Designing a minibinder against a Pseudomonas RelE/ParE family toxin

The binder covers a mostly helical surface of this toxin, along with an adjoining strand and nearby loops, where nonpolar side chains lie among polar ones. The toxin belongs to a Pseudomonas type II toxin-antitoxin system, and the binder is a 63-residue protein with two helices. All structures and changes in binding described here come from calculation, not experiment.

Target sequence: MPPHKNENTDTASNSPRIVKFYPAKAVGKDMGATPEREQSRFVTNLTLLSNNMEPACTVSPLKALGPNVYELKENGRPAWRCVYYTGVKGVIYVLYVAEKTTNGVDRQLMSTVEKRLKALIAAIKAGDE

Starting binder: NFFKVFQKHFKKLNKKLKKLKKAKKSSSSSSEISSIEKEVKKQKKIIKSLVKLFLEYIKAVNQ

Co-folded model of the target and the binder:
Amino acid sequence: MPPHKNENTDTASNSPRIVKFYPAKAVGKDMGATPEREQSRFVTNLTLLSNNMEPACTVSPLKALGPNVYELKENGRPAWRCVYYTGVKGVIYVLYVAEKTTNGVDRQLMSTVEKRLKALIAAIKAGDE
Amino acid sequence: NFFKVFQKHFKKLNKKLKKLKKAKKSSSSSSEISSIEKEVKKQKKIIKSLVKLFLEYIKAVNQ
């Protein structure tokens, strides 16, 4: 996403991105298990991001997992998180969708995302993704 | 679910099209009309990308 507000008008480099699920079956299951309200909001925000528009919810980087990893936050009761990776040009990879189960660092979220991200990077390197 | 998300965004498009029609009828400035046209174009892009995301979801759950 471009960081400059003054340059948010039409530019030649502002091409839409493709949203992909990786691993496809696991993330599809994650999204399918998401309650209707949070699913709708995540879908809308991913769609906004794919058009290089500002999301309508809080976004935080997951810096411990390296660059280009972010989470969309839906802070209802219960809270839900959608984690995505932007390290591949033109693609937004959704890696994880789940209910937040802790008030602090979610160790299961971090462990699952780390595993899926490593698998994604390996698959890209092998030419499988 | 995705169907309600589609309904929401089509309703937004319809509202913007009505706003455009009213602005043209009331002889609003070309600047105001152009601004509304940009909103319509943006909303159409959102709907197009939503269709693509829906297809990705359907592919994922039917594997």

In the starting model, the binder's first helix lies against target E36, Q39, S40, V43 and T44. Its second helix runs from target M53 past V19 and F21 to G28, M31 and G32. Each design is built on the current lead, initially the starting binder, and compared with it. Swaps always name binder residues.

1. What does K45P/Y57H, in the second helix, do to binding? Prediction: The pair is strongly disfavored by the calculation, which finds no reliable bound arrangement. K45 only grazes target N51, while Y57 rests on target F21, M31 and G32. Proline may disrupt the helix, and histidine offers a smaller, more polar ring, but their effects cannot be separated.

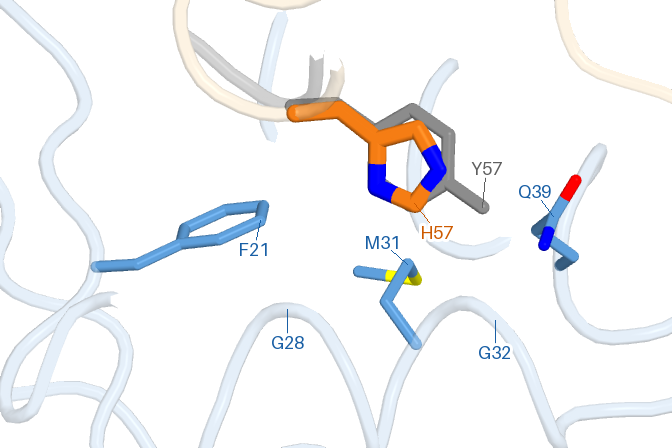
Y57H near target F21, M31 and G32, with the old side chain gray, the new one orange and target residues blue. The close-ups each come from a single predicted structure, whose polar contacts are dashed; the text follows the consensus of the predictions, so the two can differ.

2. How does E56M, in the second helix, fare? Prediction: It is expected to reduce affinity sharply. E56 lies against target K20 and F21 and hydrogen-bonds to the F21 backbone. Methionine touches both residues and adds target V19, but loses that bond, and binder I46 and A60 lose some packing. Extra nonpolar contact seems a poor substitute for glutamate beside a lysine and a polar backbone group.

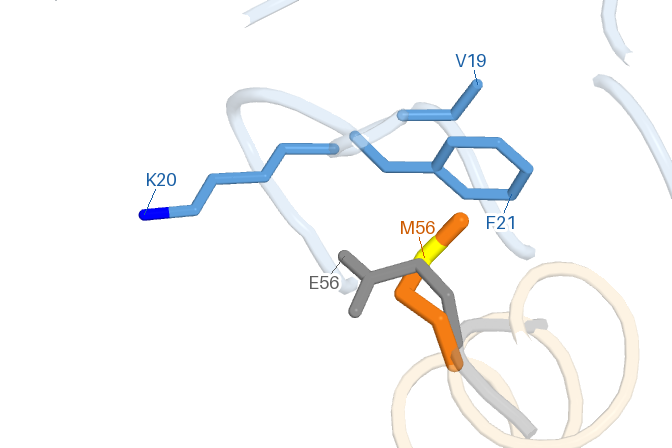
E56M with target V19, K20 and F21.

3. What follows from Q63W, at the C-terminus? Prediction: The swap is predicted to weaken binding greatly. Glutamine only brushes target A24 and K25, and tryptophan makes no lasting contact. The bulky ring finds no partner, but so small a change in contacts does not explain the size of the loss.

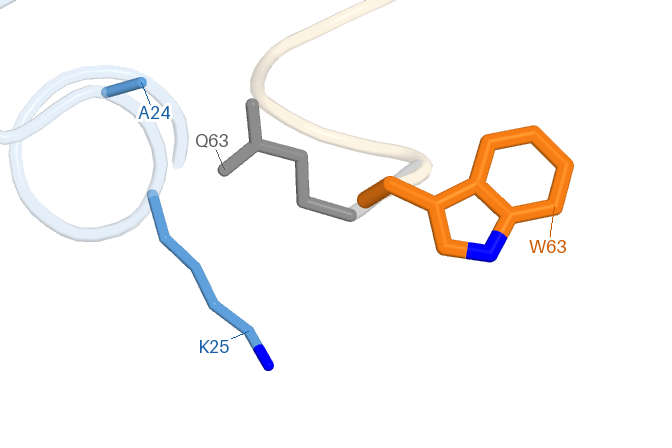
Q63W with target A24 and K25.

4. What is the effect of L53I, in the second helix? Prediction: The calculation disfavors it. Leucine nestles against target V19, F21 and V43. Isoleucine keeps V19 but trades the others for target L46 and T47, while binder S49 gains a hydrogen bond to target S50. The side chains are equal in size, so branching closer to the backbone probably suits this patch less well.

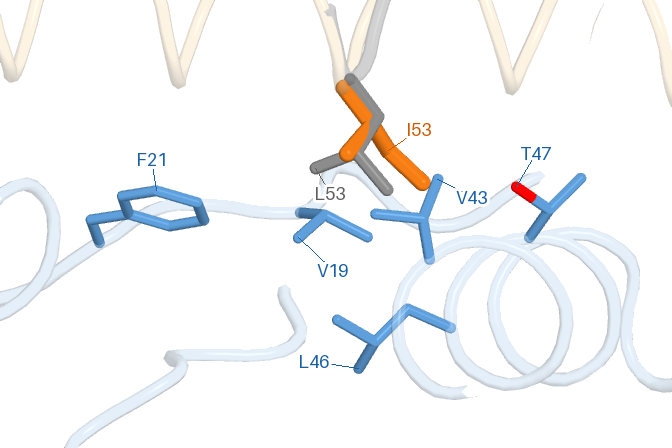
L53I among target V19, F21, V43, L46 and T47.

5. How does E56M/Y57L compare with the current lead? Prediction: A large drop in affinity is expected. Methionine again lacks the hydrogen bond to target F21. Leucine keeps target F21 and M31 but exchanges G32 for Q39, and binder N1 and K4 lose contacts with target E36. Since E56M alone is heavily disfavored, the cost of Y57L remains unknown.

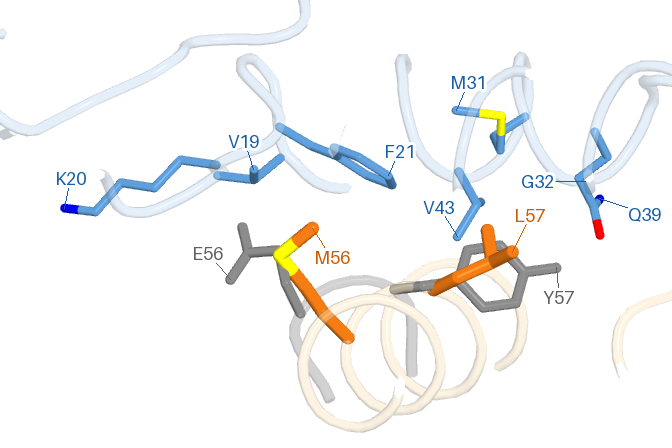
E56M/Y57L with target V19, K20, F21, M31, G32 and Q39.

6. What happens with I46V/L53N, both in the second helix? Prediction: Binding is predicted to weaken severely, and the binder cannot be placed with confidence. Valine shortens a side chain that meets target T47, L48 and M53, while asparagine brings a polar amide to the nonpolar patch of target V19, F21 and V43. The latter looks the harsher mismatch, though neither swap is tested alone.

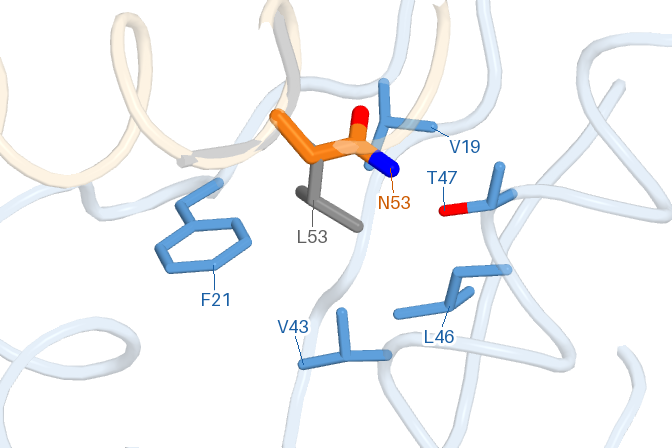
L53N, overlaid on the earlier design's pose, with target V19, F21 and V43.

7. What does K4N/Y57K, one swap in each helix, bring? Prediction: The calculation heavily disfavors it and yields no dependable complex. Asparagine cannot reproduce K4's salt bridge with target E36, and lysine puts a charge where tyrosine covers target F21, M31 and G32. Either swap could account for the loss, and the starting binder remains the current lead.

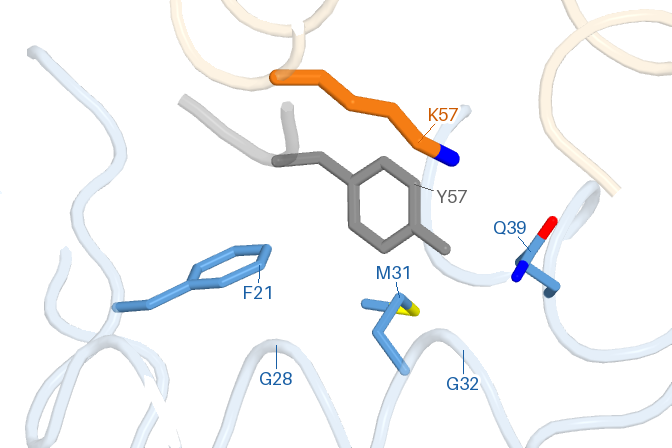
Y57K, overlaid on the earlier design's pose, with target F21, M31 and G32.

8. How does K45N, in the second helix, fare? Prediction: It is expected to enhance affinity, and this design becomes the current lead. Asparagine, like lysine, only skims target N51. Elsewhere, binder V5 gains contact with target V43, and binder N1 loses a backbone hydrogen bond to target E36. These shifts offer no clear explanation for the gain.

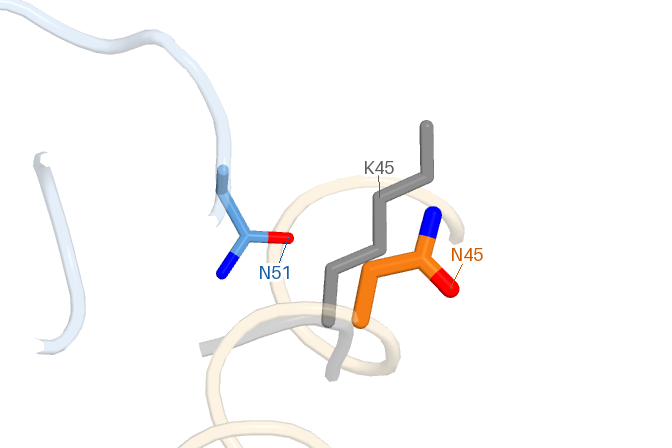
K45N beside target N51.

9. What is the effect of S26A, in the first helix? Prediction: Computed binding is essentially unchanged, and the swap is not kept. Neither side chain engages the target steadily. Alanine generally suits helices better than serine does, but no benefit shows here.

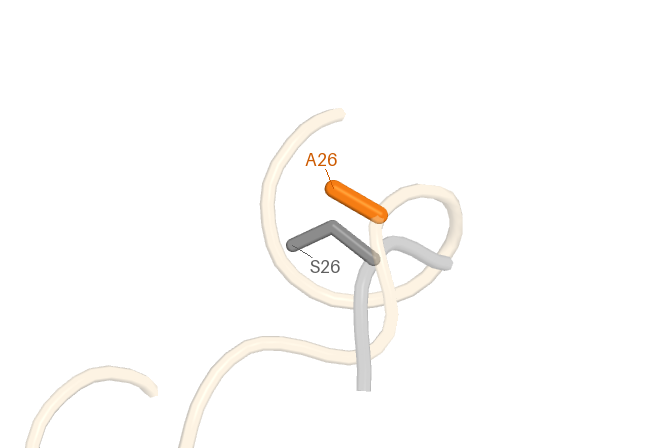
S26A, with no target residue near enough to be drawn.

10. What follows from F2Y, early in the first helix? Prediction: This swap is predicted to weaken binding substantially. Both rings lie against target V43, so the contacts do not explain the difference. One possibility is that tyrosine's hydroxyl is poorly accommodated where a purely nonpolar ring fits.

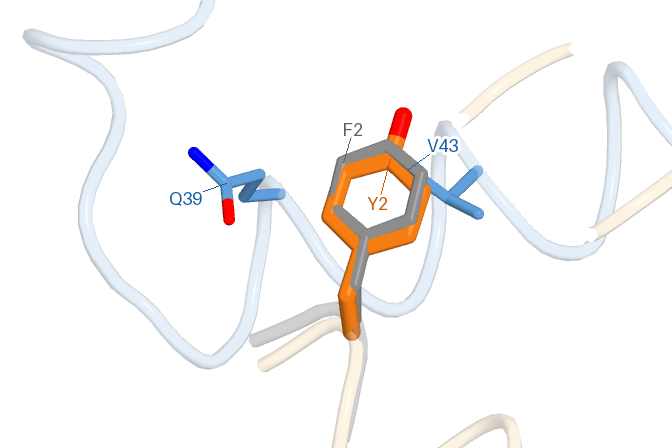
F2Y with target Q39 and V43.

11. What does H9Y, in the first helix, do to binding? Prediction: The swap is predicted to strengthen binding and joins K45N in the current lead. Histidine by now only grazes target T44, whereas tyrosine settles against it, although binder A60 loses contact with target F21. The larger ring may cover the threonine better.

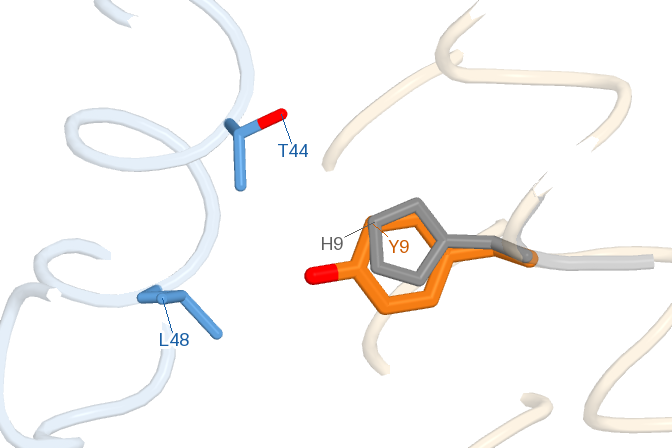
H9Y with target T44 and L48.

12. How does Y9Q/Q43E compare with the current lead? Prediction: Little change in affinity is expected, and neither swap is carried forward. Glutamine at position 9 gives up the contact with target T44, while binder position 43 stays clear of the target with either side chain. Unless Q43E offsets a loss, the T44 contact is dispensable, which casts doubt on it as the reason for the H9Y gain.

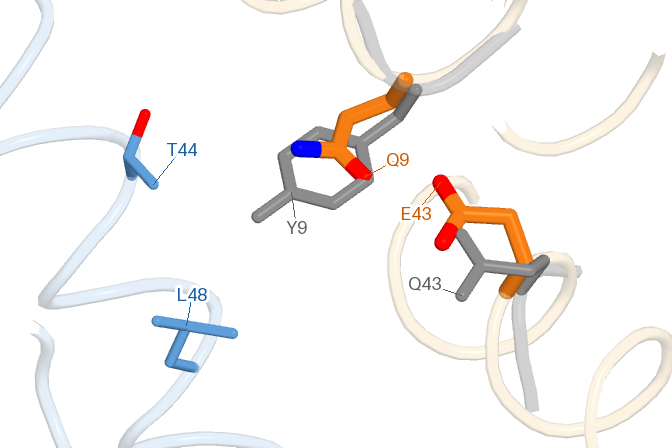
Y9Q/Q43E, with target T44 and L48 drawn.

13. What happens with L53F, in the second helix? Prediction: The calculation is about indifferent, so leucine stays. Phenylalanine keeps target V19, F21 and V43 and adds L46. Binder A60 regains target F21, but binder E56 shifts toward target I18, losing its packing and hydrogen bond with F21. The gains and losses may cancel.

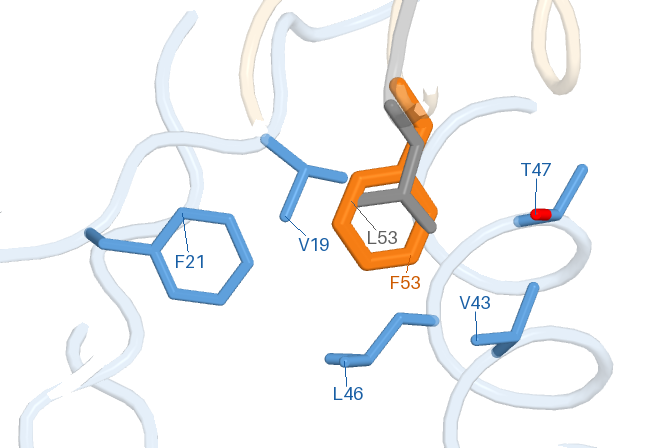
L53F among target V19, F21, V43, L46 and T47.

14. How does F2M, in the first helix, fare? Prediction: It is expected to reduce affinity. Methionine still meets target V43, but binder V5 loses that residue, and binder N1 alters its hydrogen bonding with target E36. Taken with F2Y, this suggests that the site prefers a ring that is both rigid and wholly nonpolar.

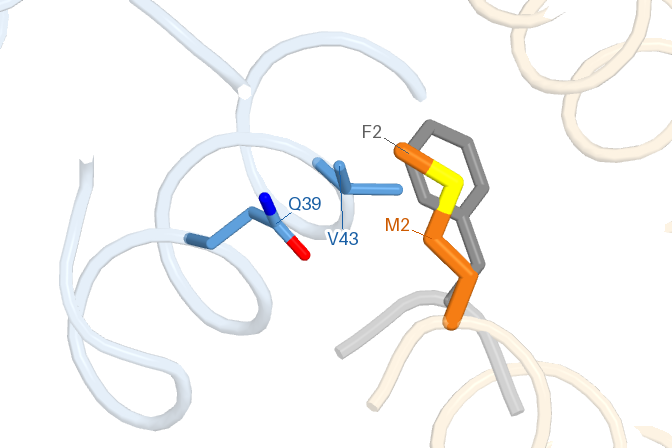
F2M with target Q39 and V43.

15. What does F3M/K24L, both in the first helix, bring? Prediction: The pair is favored by the calculation, and both swaps enter the current lead. Neither position holds a steady target contact before or after. However, binder F2 gains target M31 and Q39 and binder V5 gains Q39, while binder N1 loses hydrogen bonds to target E36 and S40. The helix may be seated differently, an indirect effect that cannot be assigned to either swap.

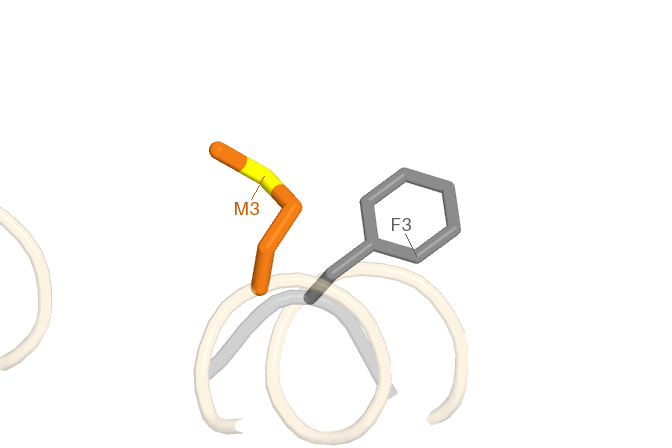
F3M, with the old binder overlaid on the new pose and no target residue near enough to be drawn.

16. What does L53F do alongside F3M/K24L? Prediction: Here it is predicted to weaken binding, and it is dropped. The ring again adds target L46, and binder F6 reaches target V43. But binder K4 loses its salt bridge with target E36, and binder S49 its hydrogen bond to target S50. In both settings, the extra bulk appears to disturb polar contacts elsewhere, at a cost that depends on the surrounding sequence.

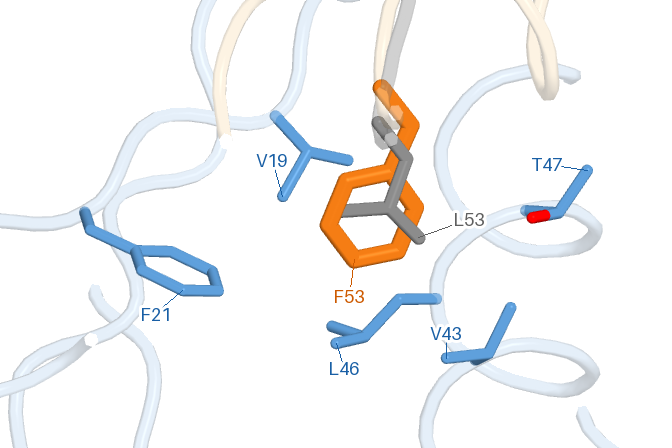
L53F in the F3M/K24L background, with target V19, F21, V43, L46 and T47.

17. What is the effect of I46L, in the second helix? Prediction: Expected affinity stays about level, so isoleucine is retained. Leucine keeps the contacts with target N51 and M53 and adds T47 and L48. This edge of the site seems to accept either shape without rewarding the wider contact.

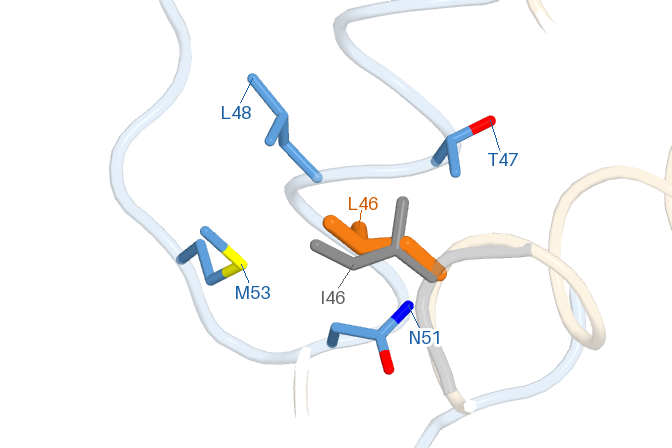
I46L with target T47, L48, N51 and M53.

The best design overall is design 15, which carries F3M/H9Y/K24L/K45N. It is predicted to bind far more strongly than the starting binder, and its interface is modelled with confidence.

Final binder: NFMKVFQKYFKKLNKKLKKLKKALKSSSSSSEISSIEKEVKKQKNIIKSLVKLFLEYIKAVNQ

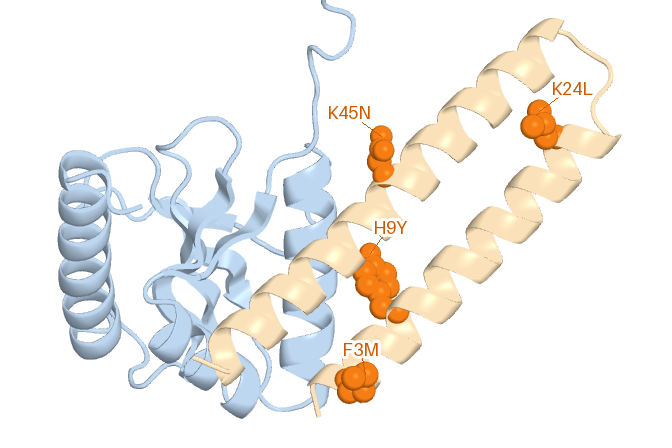
The whole final complex, with the target pale blue, the binder pale orange and side chains that differ from the start as orange spheres.

The predictions favor a binder that covers the target's nonpolar patches with closely fitting side chains. Binder position 53 does best with leucine against target V19, F21 and V43. Position 2 prefers phenylalanine against target M31, Q39 and V43, with binder V5 packing nearby. Binder Y57 covers target F21, M31 and G32, and every design replacing it is strongly disfavored, although each also carries another swap.

Among polar contacts, the predictions favor glutamate at position 56, beside target K20 and the F21 backbone. The final model also retains binder K4's salt bridge with target E36 and binder S49's hydrogen bonds to target S50 and N51, though their separate worth is untested. At the margins, asparagine is favored over lysine at position 45, where it ends up against target P16. Tyrosine is favored over histidine at position 9, and position 46 accepts isoleucine or leucine.

The calculations argue against tyrosine or methionine at position 2, isoleucine at 53, methionine at 56 and tryptophan at 63, and phenylalanine at 53 is neutral at best. Proline within the second helix and a polar residue at 53 also look risky, on evidence from paired swaps only. Overall, the predictions favor preserving the fit at the center of the interface and exploring its edges and the positions that do not touch the target.